# Side-chain changes in a minibinder for a helix-turn-helix protein

The starting design is a 93-residue helical minibinder that has no well-defined position on its target, a helix-turn-helix type 11 domain-containing protein from Pseudomonadota.

Target sequence: MEFEVNEYGVPQYPRSDARKLLVLLAAIDCLEKPTLVTLTRFTGQNKGTINADVERLREQFGVQIDKEGAVYSIRSWGEVLKKGGVKKCLRG

Starting binder: SKDEEEDAESDLEYLSAEARRLAREVDSEPRRVRRRLRKVRKALRQLAREARGMRTPVGRRVAIEARKYLGRVRAIRRRLGIPDDEDEEDDEQ

This is the structural model for those sequences.
């Protein structure tokens, strides 16, 4: 199934596609200052879903995602997802 | 909550800086400014609504500041010749 990309080349997956979560995780890793507004701008994802999707990454995939003030960071990728594979989701 | 207030303050800082940058670039890169201004305006409107809904002193201040930058965005749109009602798709209360 083909999906459009936004102006940054980021694929626009629907909510039902698990790659939407992986795109968000990859964006948290690659942006200099990943905040709600910068993640929204870069990924094209709805700001209202980002917090819930971060919780899913924490709970279902074991990714240790810290938030200091407004800034997200990845403390540990955990044991389920491989960083290199997840980051390929940004290339759409 | 305190997380919501910190997020709102961070969003305001980012969006206000973007609005100022677009004002500086409008004459030299009008097409790029037009595209990015649409997204900045939409984000500022959403921020103002969310911040007002917090019903806290921080939320009120953020909403007021976001509204001020919406005024600046409106001025840039006028310099670009964009009608006030062109981008209405996110006109929610």
């Amino acid at each position: 199934m083909e999906f459009e990309v936004n102006e940054y080349g980021v694929p626009q997956y629907p909510r039902s596609d698990a790659r939407k979560l992986l795109v968000l995780l990859a964006a948290i890793d690659c942006l200099e200052k990943p905040t709600l507004v910068t993640l929204t701008r870069f990924t094209g994802q709805n700001k209202g879903t980002i917090n819930a999707d971060v919780e899913r990454l924490r709970e279902q995939f074991g990714v240790q995602i810290d938030k200091e003030g407004a800034v997200y960071s990845i403390r540990s990728w955990g044991e389920v997802l491989k960083k290199g594979g997840v980051k390929k989701c940004l290339r759409g | 909550s305190k997380d919501e207030e910190e997020d709102a303050e961070s969003d305001l800082e980012y969006l206000s800086a973007e609005a100022r940058r677009l004002a500086r670039e409008v004459d030299s890169e009008p097409r790029r400014v037009r595209r990015r201004l649409r997204k900045v305006r939409k984000a500022l409107r959403q921020l103002a609504r969310e911040a007002r809904g917090m019903r806290t002193p921080v939320g009120r201040r953020v909403a007021i500041e976001a509204r001020k930058y919406l005024g600046r965005v409106r001025a840039i749109r006028r310099r670009l010749g964009i009608p006030d009602d062109e981008d209405e798709e996110d006109d929610e209360q």

All structures here are modeled, and every statement about binding is predicted from those models rather than measured. Each variant is built on and compared with the template, meaning the best design so far. Mutations are always in the binder.

## The acidic residues of helix 1

The first variant changes Asp7 to Leu, at a position with no assignable contacts in the starting design. It is expected to be a weaker binder. Its placement is also uncertain, so contacts cannot explain the cost of trading this charge for a hydrophobic side chain.

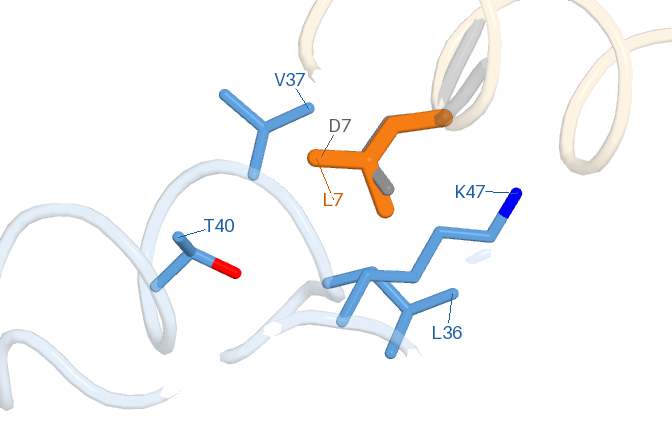
Asp7 to Leu, with the old binder overlaid on the new pose: the old side chain is gray, the new one orange, and target Leu36, Val37, Thr40 and Lys47 blue. In every panel, a dashed line is a polar contact in that particular model; some don't hold up in repeat predictions, and the text doesn't count them.

Next, Asp3 to Glu and Asp11 to Glu lengthen two acids, neither with a known partner. The expected result is a weaker binder. No reliable pose emerges, and this variant alone cannot tell the two mutations' effects apart.

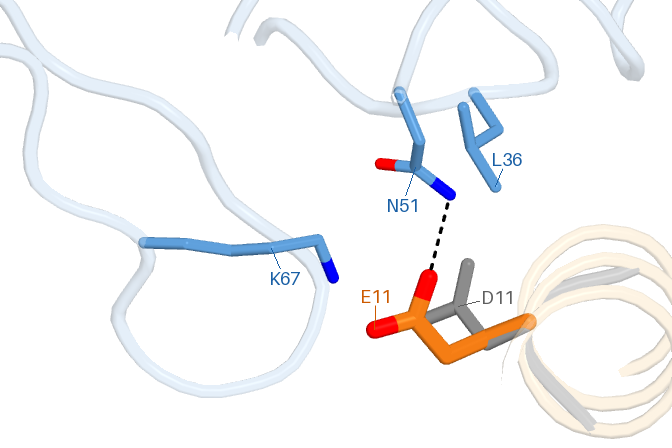
Asp11 to Glu near target Leu36, Asn51 and Lys67, with the old binder overlaid on the new pose.

Glu18 to Gln removes a charge farther along the helix, again with no established contacts. This too is expected to be a weaker binder. The side chains are similar in size, which suggests that the charge matters, but the docking remains too uncertain to show why.

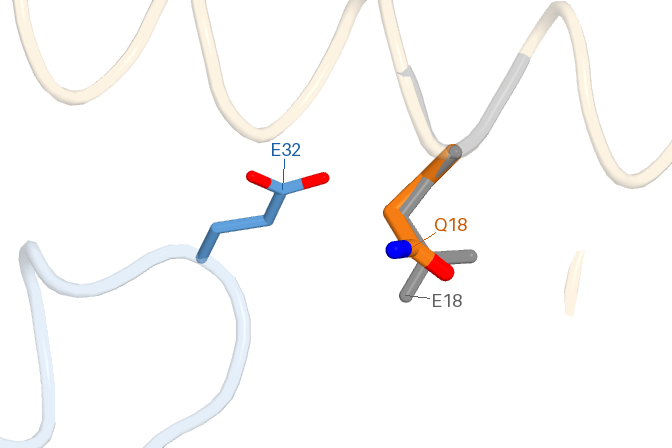
Glu18 to Gln near target Glu32, with the old binder overlaid on the new pose.

Asp3 to Glu now comes alone, still on the loosely placed starting design. It is expected to be a stronger binder and becomes the template. The complex takes on a defined arrangement, with binder Glu3 forming a salt bridge to Lys67 on a target strand. The extra methylene probably helps the carboxylate reach the lysine. This result also points to Asp11 to Glu as the harmful half of the earlier pair.

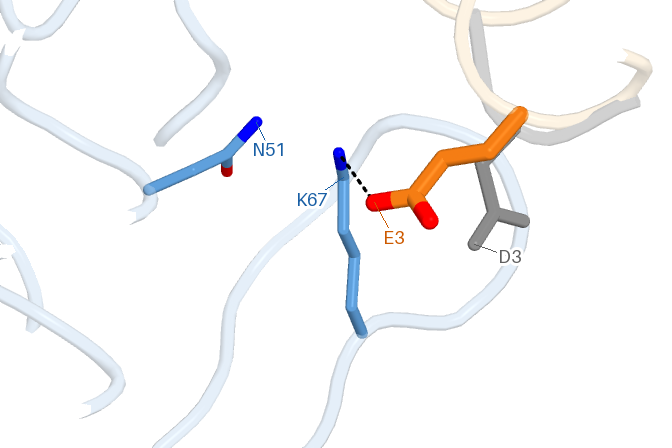
Asp3 to Glu, shown with target Asn51 and Lys67.

## Around target Val37, Arg41 and Lys47

On binder helix 2, Lys39 to Phe replaces a residue that only grazes target Glu7. A much weaker binder is expected, and the model no longer places it reliably. Losing so slight a contact does not explain the drop; the ring may fit poorly among its neighbors in this template.

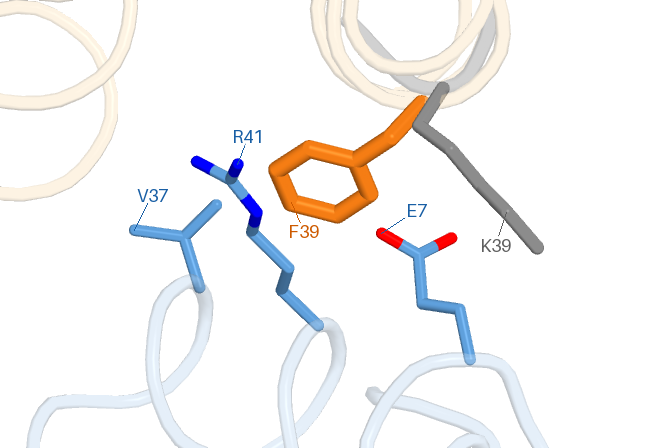
Lys39 to Phe, overlaid on the template's pose near target Glu7, Val37 and Arg41.

Glu18 to Pro changes a residue that, in the template, forms a salt bridge with target Arg41. This variant is expected to be a far weaker binder, with no settled pose. Proline has neither a charge nor a backbone NH for helical hydrogen bonding, so it may both remove the pairing and distort helix 1.

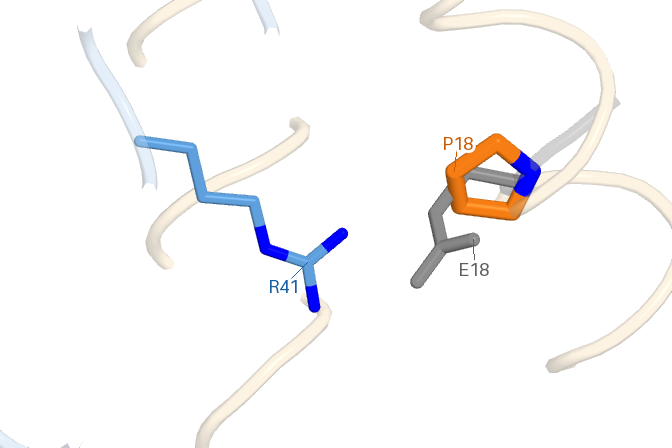
Glu18 to Pro, overlaid on the template's pose beside target Arg41.

Binder Tyr14 lies against target Val37 and Thr38 and hydrogen-bonds to Arg41. With Tyr14 to Asn, the design is expected to be a much weaker binder, and its position becomes uncertain. Asparagine can hydrogen-bond, but it is probably too small and polar to cover the surface that the ring does.

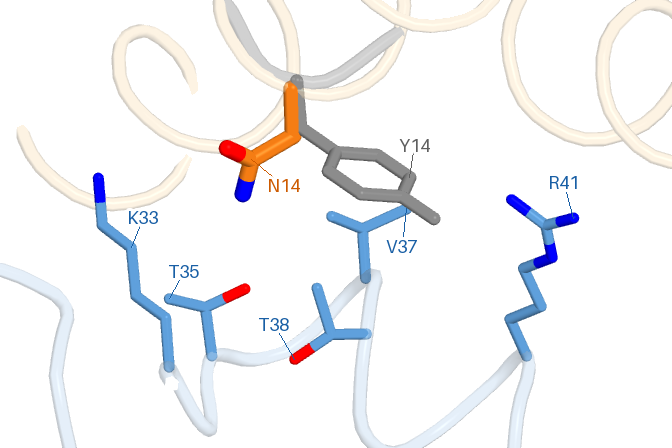
Tyr14 to Asn, overlaid on the template's pose near target Val37, Thr38 and Arg41.

The next variant combines Glu3 to Trp with Asp11 to Ile. Glu3 pairs with target Lys67, while Asp11 rests against target Val37, hydrogen-bonds to its backbone and forms a salt bridge with Lys47. The expectation is a far weaker binder, without a dependable pose. Neither replacement can make a carboxylate's interactions, which likely matters, though the loss cannot be divided between them.

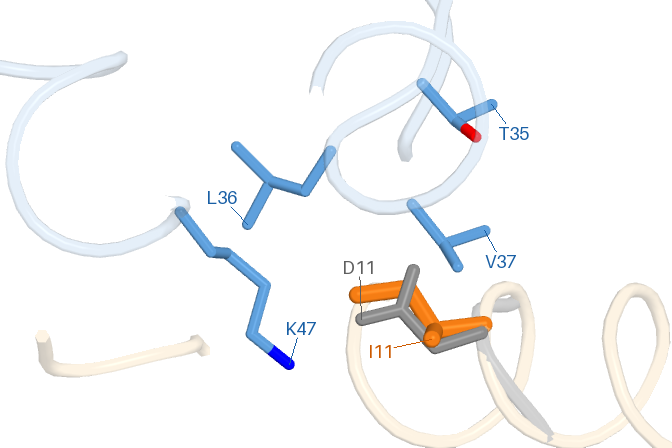
Asp11 to Ile, overlaid on the template's pose near target Leu36, Val37 and Lys47.

Glu50 to Gln alters the helix 2 residue that also forms a salt bridge with target Lys47. It is expected to give a much weaker binder, and the docking is no longer clear. Since glutamine keeps nearly the same shape, the missing negative charge is the likely cause.

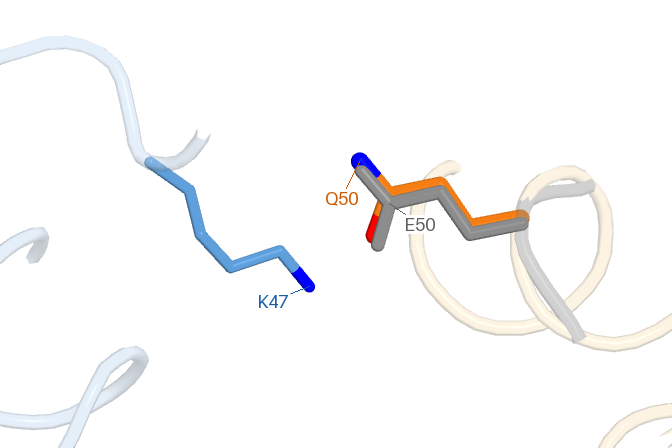
Glu50 to Gln, overlaid on the template's pose beside target Lys47.

Asp11 to Glu and Glu18 to Lys come together, the first at the contact with target Val37 and Lys47, the second at the bridge to Arg41. This pair is expected to make a far weaker binder, whose placement is unresolved. A longer acid may fit poorly against the target backbone, and lysine may repel the arginine; either or both could contribute.

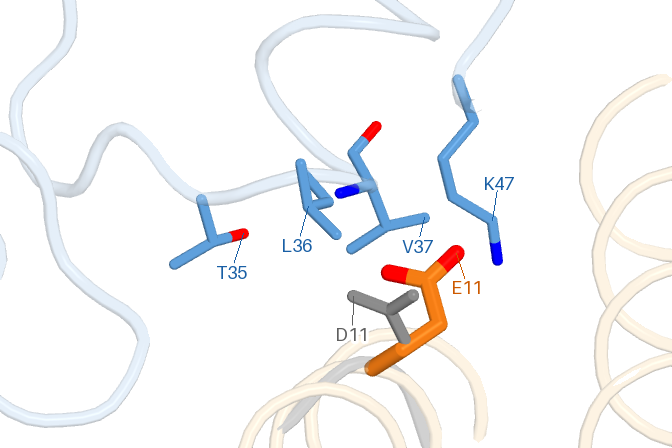
Asp11 to Glu, overlaid on the template's pose near target Thr35, Leu36, Val37 and Lys47.

Arg36 to Gln and Ala43 to Gln both lie on helix 2. Binder Arg36 forms a salt bridge with target Glu7 and a hydrogen bond with Tyr8, but it also presses against the like-charged Arg41. Ala43 has no consistent contact. The variant is expected to be a much stronger binder, and both mutations join the template.

Gln36 only brushes target Glu7, Gln43 hydrogen-bonds to target Arg41, and binder Lys39 now leans on that arginine too. Relieving the repulsion and adding a polar partner plausibly outweigh the lost contacts, although neither mutation is tested alone.

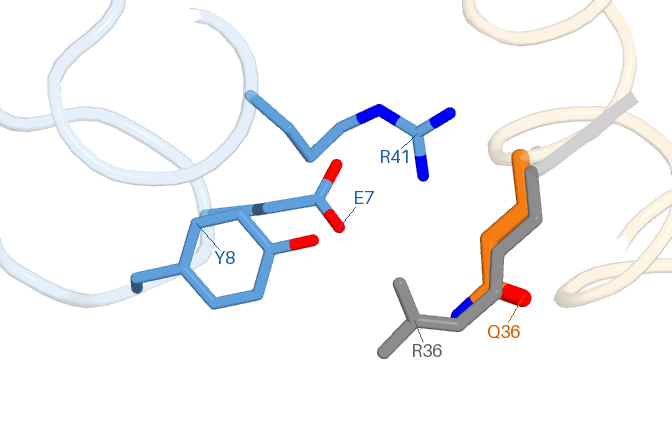
Arg36 to Gln, shown with target Glu7, Tyr8 and Arg41.

## Along the contact face of helix 1

Tyr14 to Trp enlarges the ring that, in the new template, covers target Val37 and Thr38. The design is expected to be a far weaker binder and loses its defined pose. Taken with the asparagine result, this suggests that the site suits tyrosine's particular size and shape, and that being aromatic is not enough.

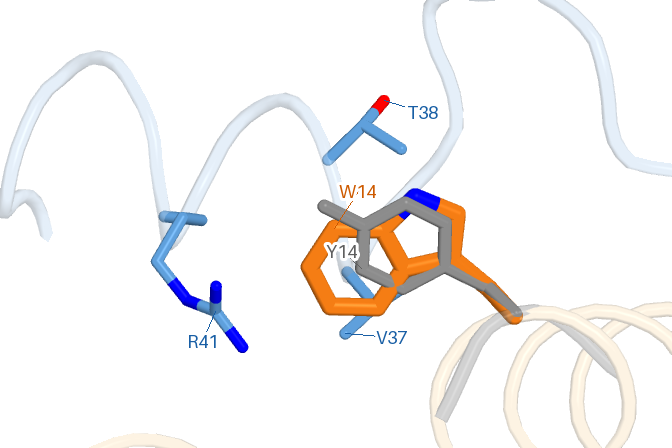
Tyr14 to Trp, overlaid on the template's pose near target Val37, Thr38 and Arg41.

Next door, Leu15 to Val shortens another side chain that sits against target Val37. A weaker binder is expected. Val15 makes only glancing contact with that residue, so leucine's extra reach probably completes the hydrophobic packing. Valine is also generally less favorable in a helix.

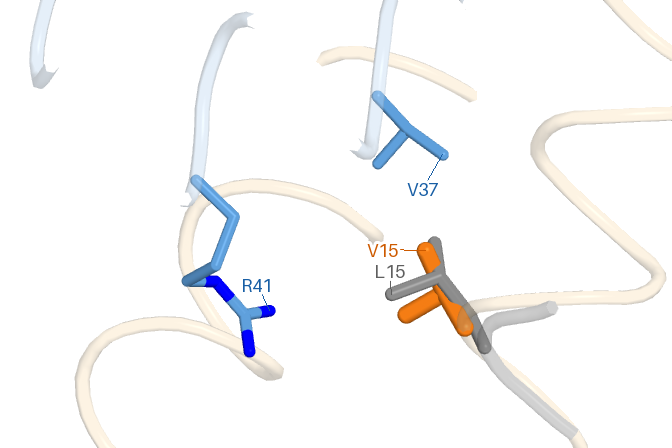
Leu15 to Val, shown with target Val37 and Arg41.

Glu6 to Ile is paired with Glu18 to Gln. Glu6 skims target loop residues Gly69 and Ala70, and Glu18 has its salt bridge to target Arg41. Together they are expected to yield a weaker binder.

Ile6 fits more closely against the loop, but Gln18 hardly contacts Arg41. Binder Glu3 also stops packing against target Lys67, and Gln43 loses its hydrogen bond to Arg41. The missing charge at position 18 is a plausible cause, given the earlier glutamine variant, but the effect of Ile6 alone is unknown.

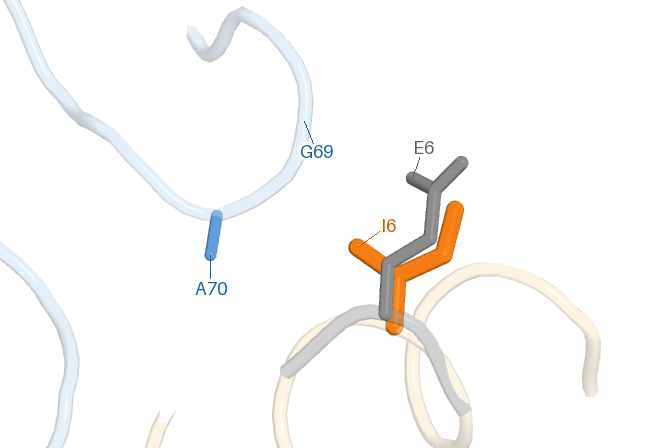
Glu6 to Ile, shown with target Gly69 and Ala70.

Asp7 to Glu lengthens an acid that tucks against target Leu36 and forms a salt bridge with Lys67. This variant is expected to be a much weaker binder, with no trustworthy placement. The charge is unchanged, so geometry is the likely problem: the same extension that helps at position 3 may misplace the carboxylate here.

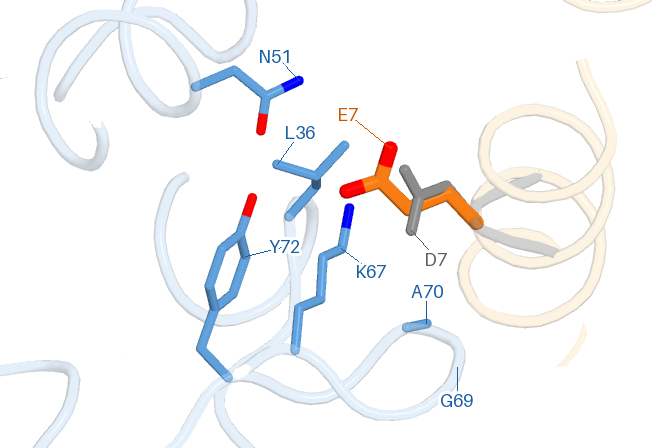
Asp7 to Glu, overlaid on the template's pose near target Leu36, Asn51, Lys67 and Tyr72.

Asp7 to Val puts a compact hydrophobic residue at the same contact with target Leu36 and Lys67. Again a far weaker binder is expected, and the pose is uncertain. Valine cannot make the salt bridge. With leucine and glutamate also disfavored, position 7 appears to need both short reach and negative charge.

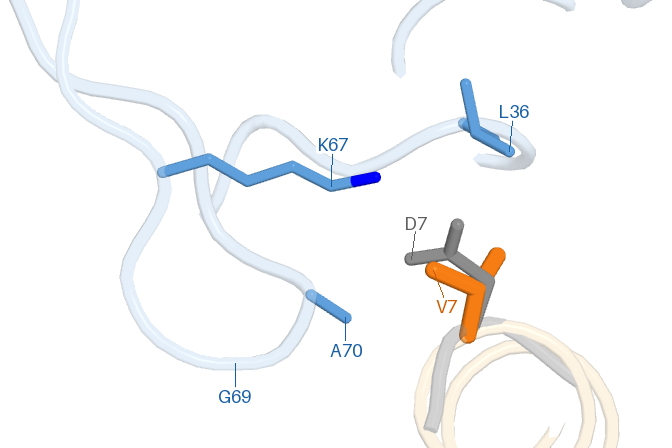
Asp7 to Val, overlaid on the template's pose near target Leu36, Lys67, Gly69 and Ala70.

## Where both helices meet target Arg41

Glu18 to Lys, this time alone, reverses the charge of the residue paired with target Arg41. It is expected to produce a much weaker binder that cannot be placed with confidence. Repulsion probably replaces attraction, consistent with every variant that gives up this glutamate faring worse.

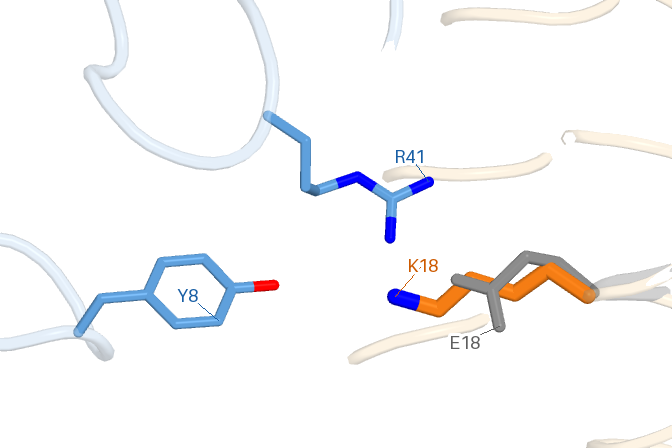
Glu18 to Lys, overlaid on the template's pose near target Tyr8 and Arg41.

Lys39 to Phe is made on the current template, where the lysine forms a salt bridge with target Glu7 and rests against Arg41. The variant is expected to be a much stronger binder and becomes the template. Phe39 nestles against target Val37, Thr40 and Arg41. Around that arginine, binder Tyr14 regains its hydrogen bond, Gln43 loses its own, and the positively charged Arg21 comes close.

This same mutation is strongly disfavored in the earlier template, which differs only in having Arg36 and Ala43. Its effect therefore depends on one or both of those positions. One possibility is that Arg36 crowds target Arg41, and that replacing it lets the ring settle into the patch.

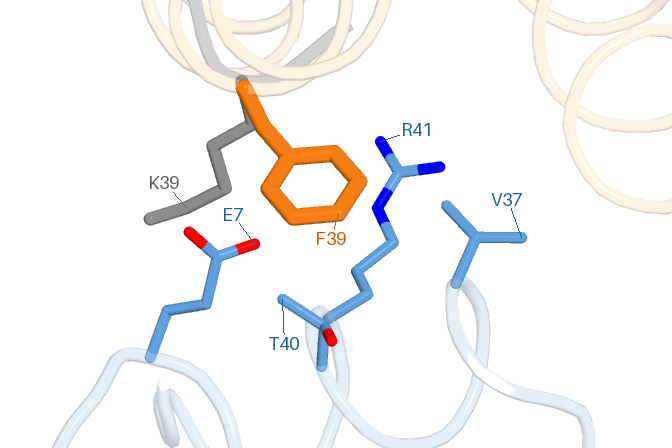
Lys39 to Phe, shown with target Glu7, Val37, Thr40 and Arg41.

## The whole interface

The best design overall carries Asp3 to Glu, Arg36 to Gln, Lys39 to Phe and Ala43 to Gln. It has a confidently modeled interface and is expected to be a far stronger binder than the starting design.

Final binder: SKEEEEDAESDLEYLSAEARRLAREVDSEPRRVRRQLRFVRKQLRQLAREARGMRTPVGRRVAIEARKYLGRVRAIRRRLGIPDDEDEEDDEQ

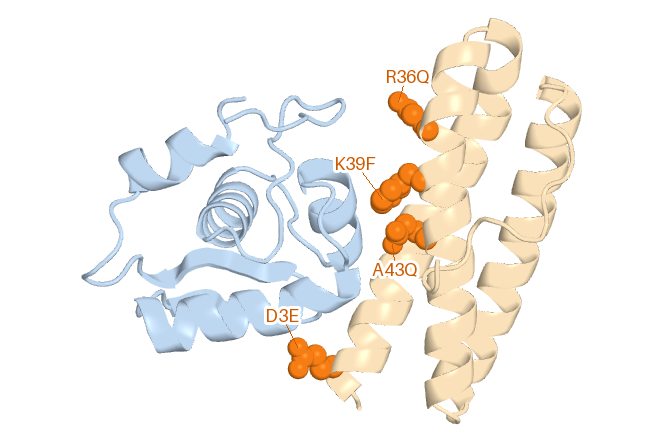
The final complex, with the target pale blue, the binder pale orange and the side chains that differ from the start as orange spheres.

The predictions favor a binder that covers target Val37 with well-fitted hydrophobic side chains: Tyr14 and Leu15 from helix 1, and Phe39 from helix 2 when accompanied by Gln36 and Gln43. Around this patch, they favor acids facing the target's positive charges. Binder Glu3 and Asp7 pair with target Lys67, Asp11 and Glu50 with Lys47, and Glu18 with Arg41. Binder Gln46 also lies against Lys47, though no variant tests it. The length of each acid matters, with glutamate preferred at position 3 and aspartate at positions 7 and 11, where the side chains sit against target Leu36 and Val37.

The changes to avoid, according to these models, are neutralizing or reversing those acids, putting proline at position 18, shortening Leu15, and swapping Tyr14 for a much smaller or bulkier residue. Positive charge near target Arg41 deserves caution, although the final design accommodates Arg21 there. Phe39 is favored in only one of the two backgrounds tried, so it is best chosen together with its neighbors on helix 2.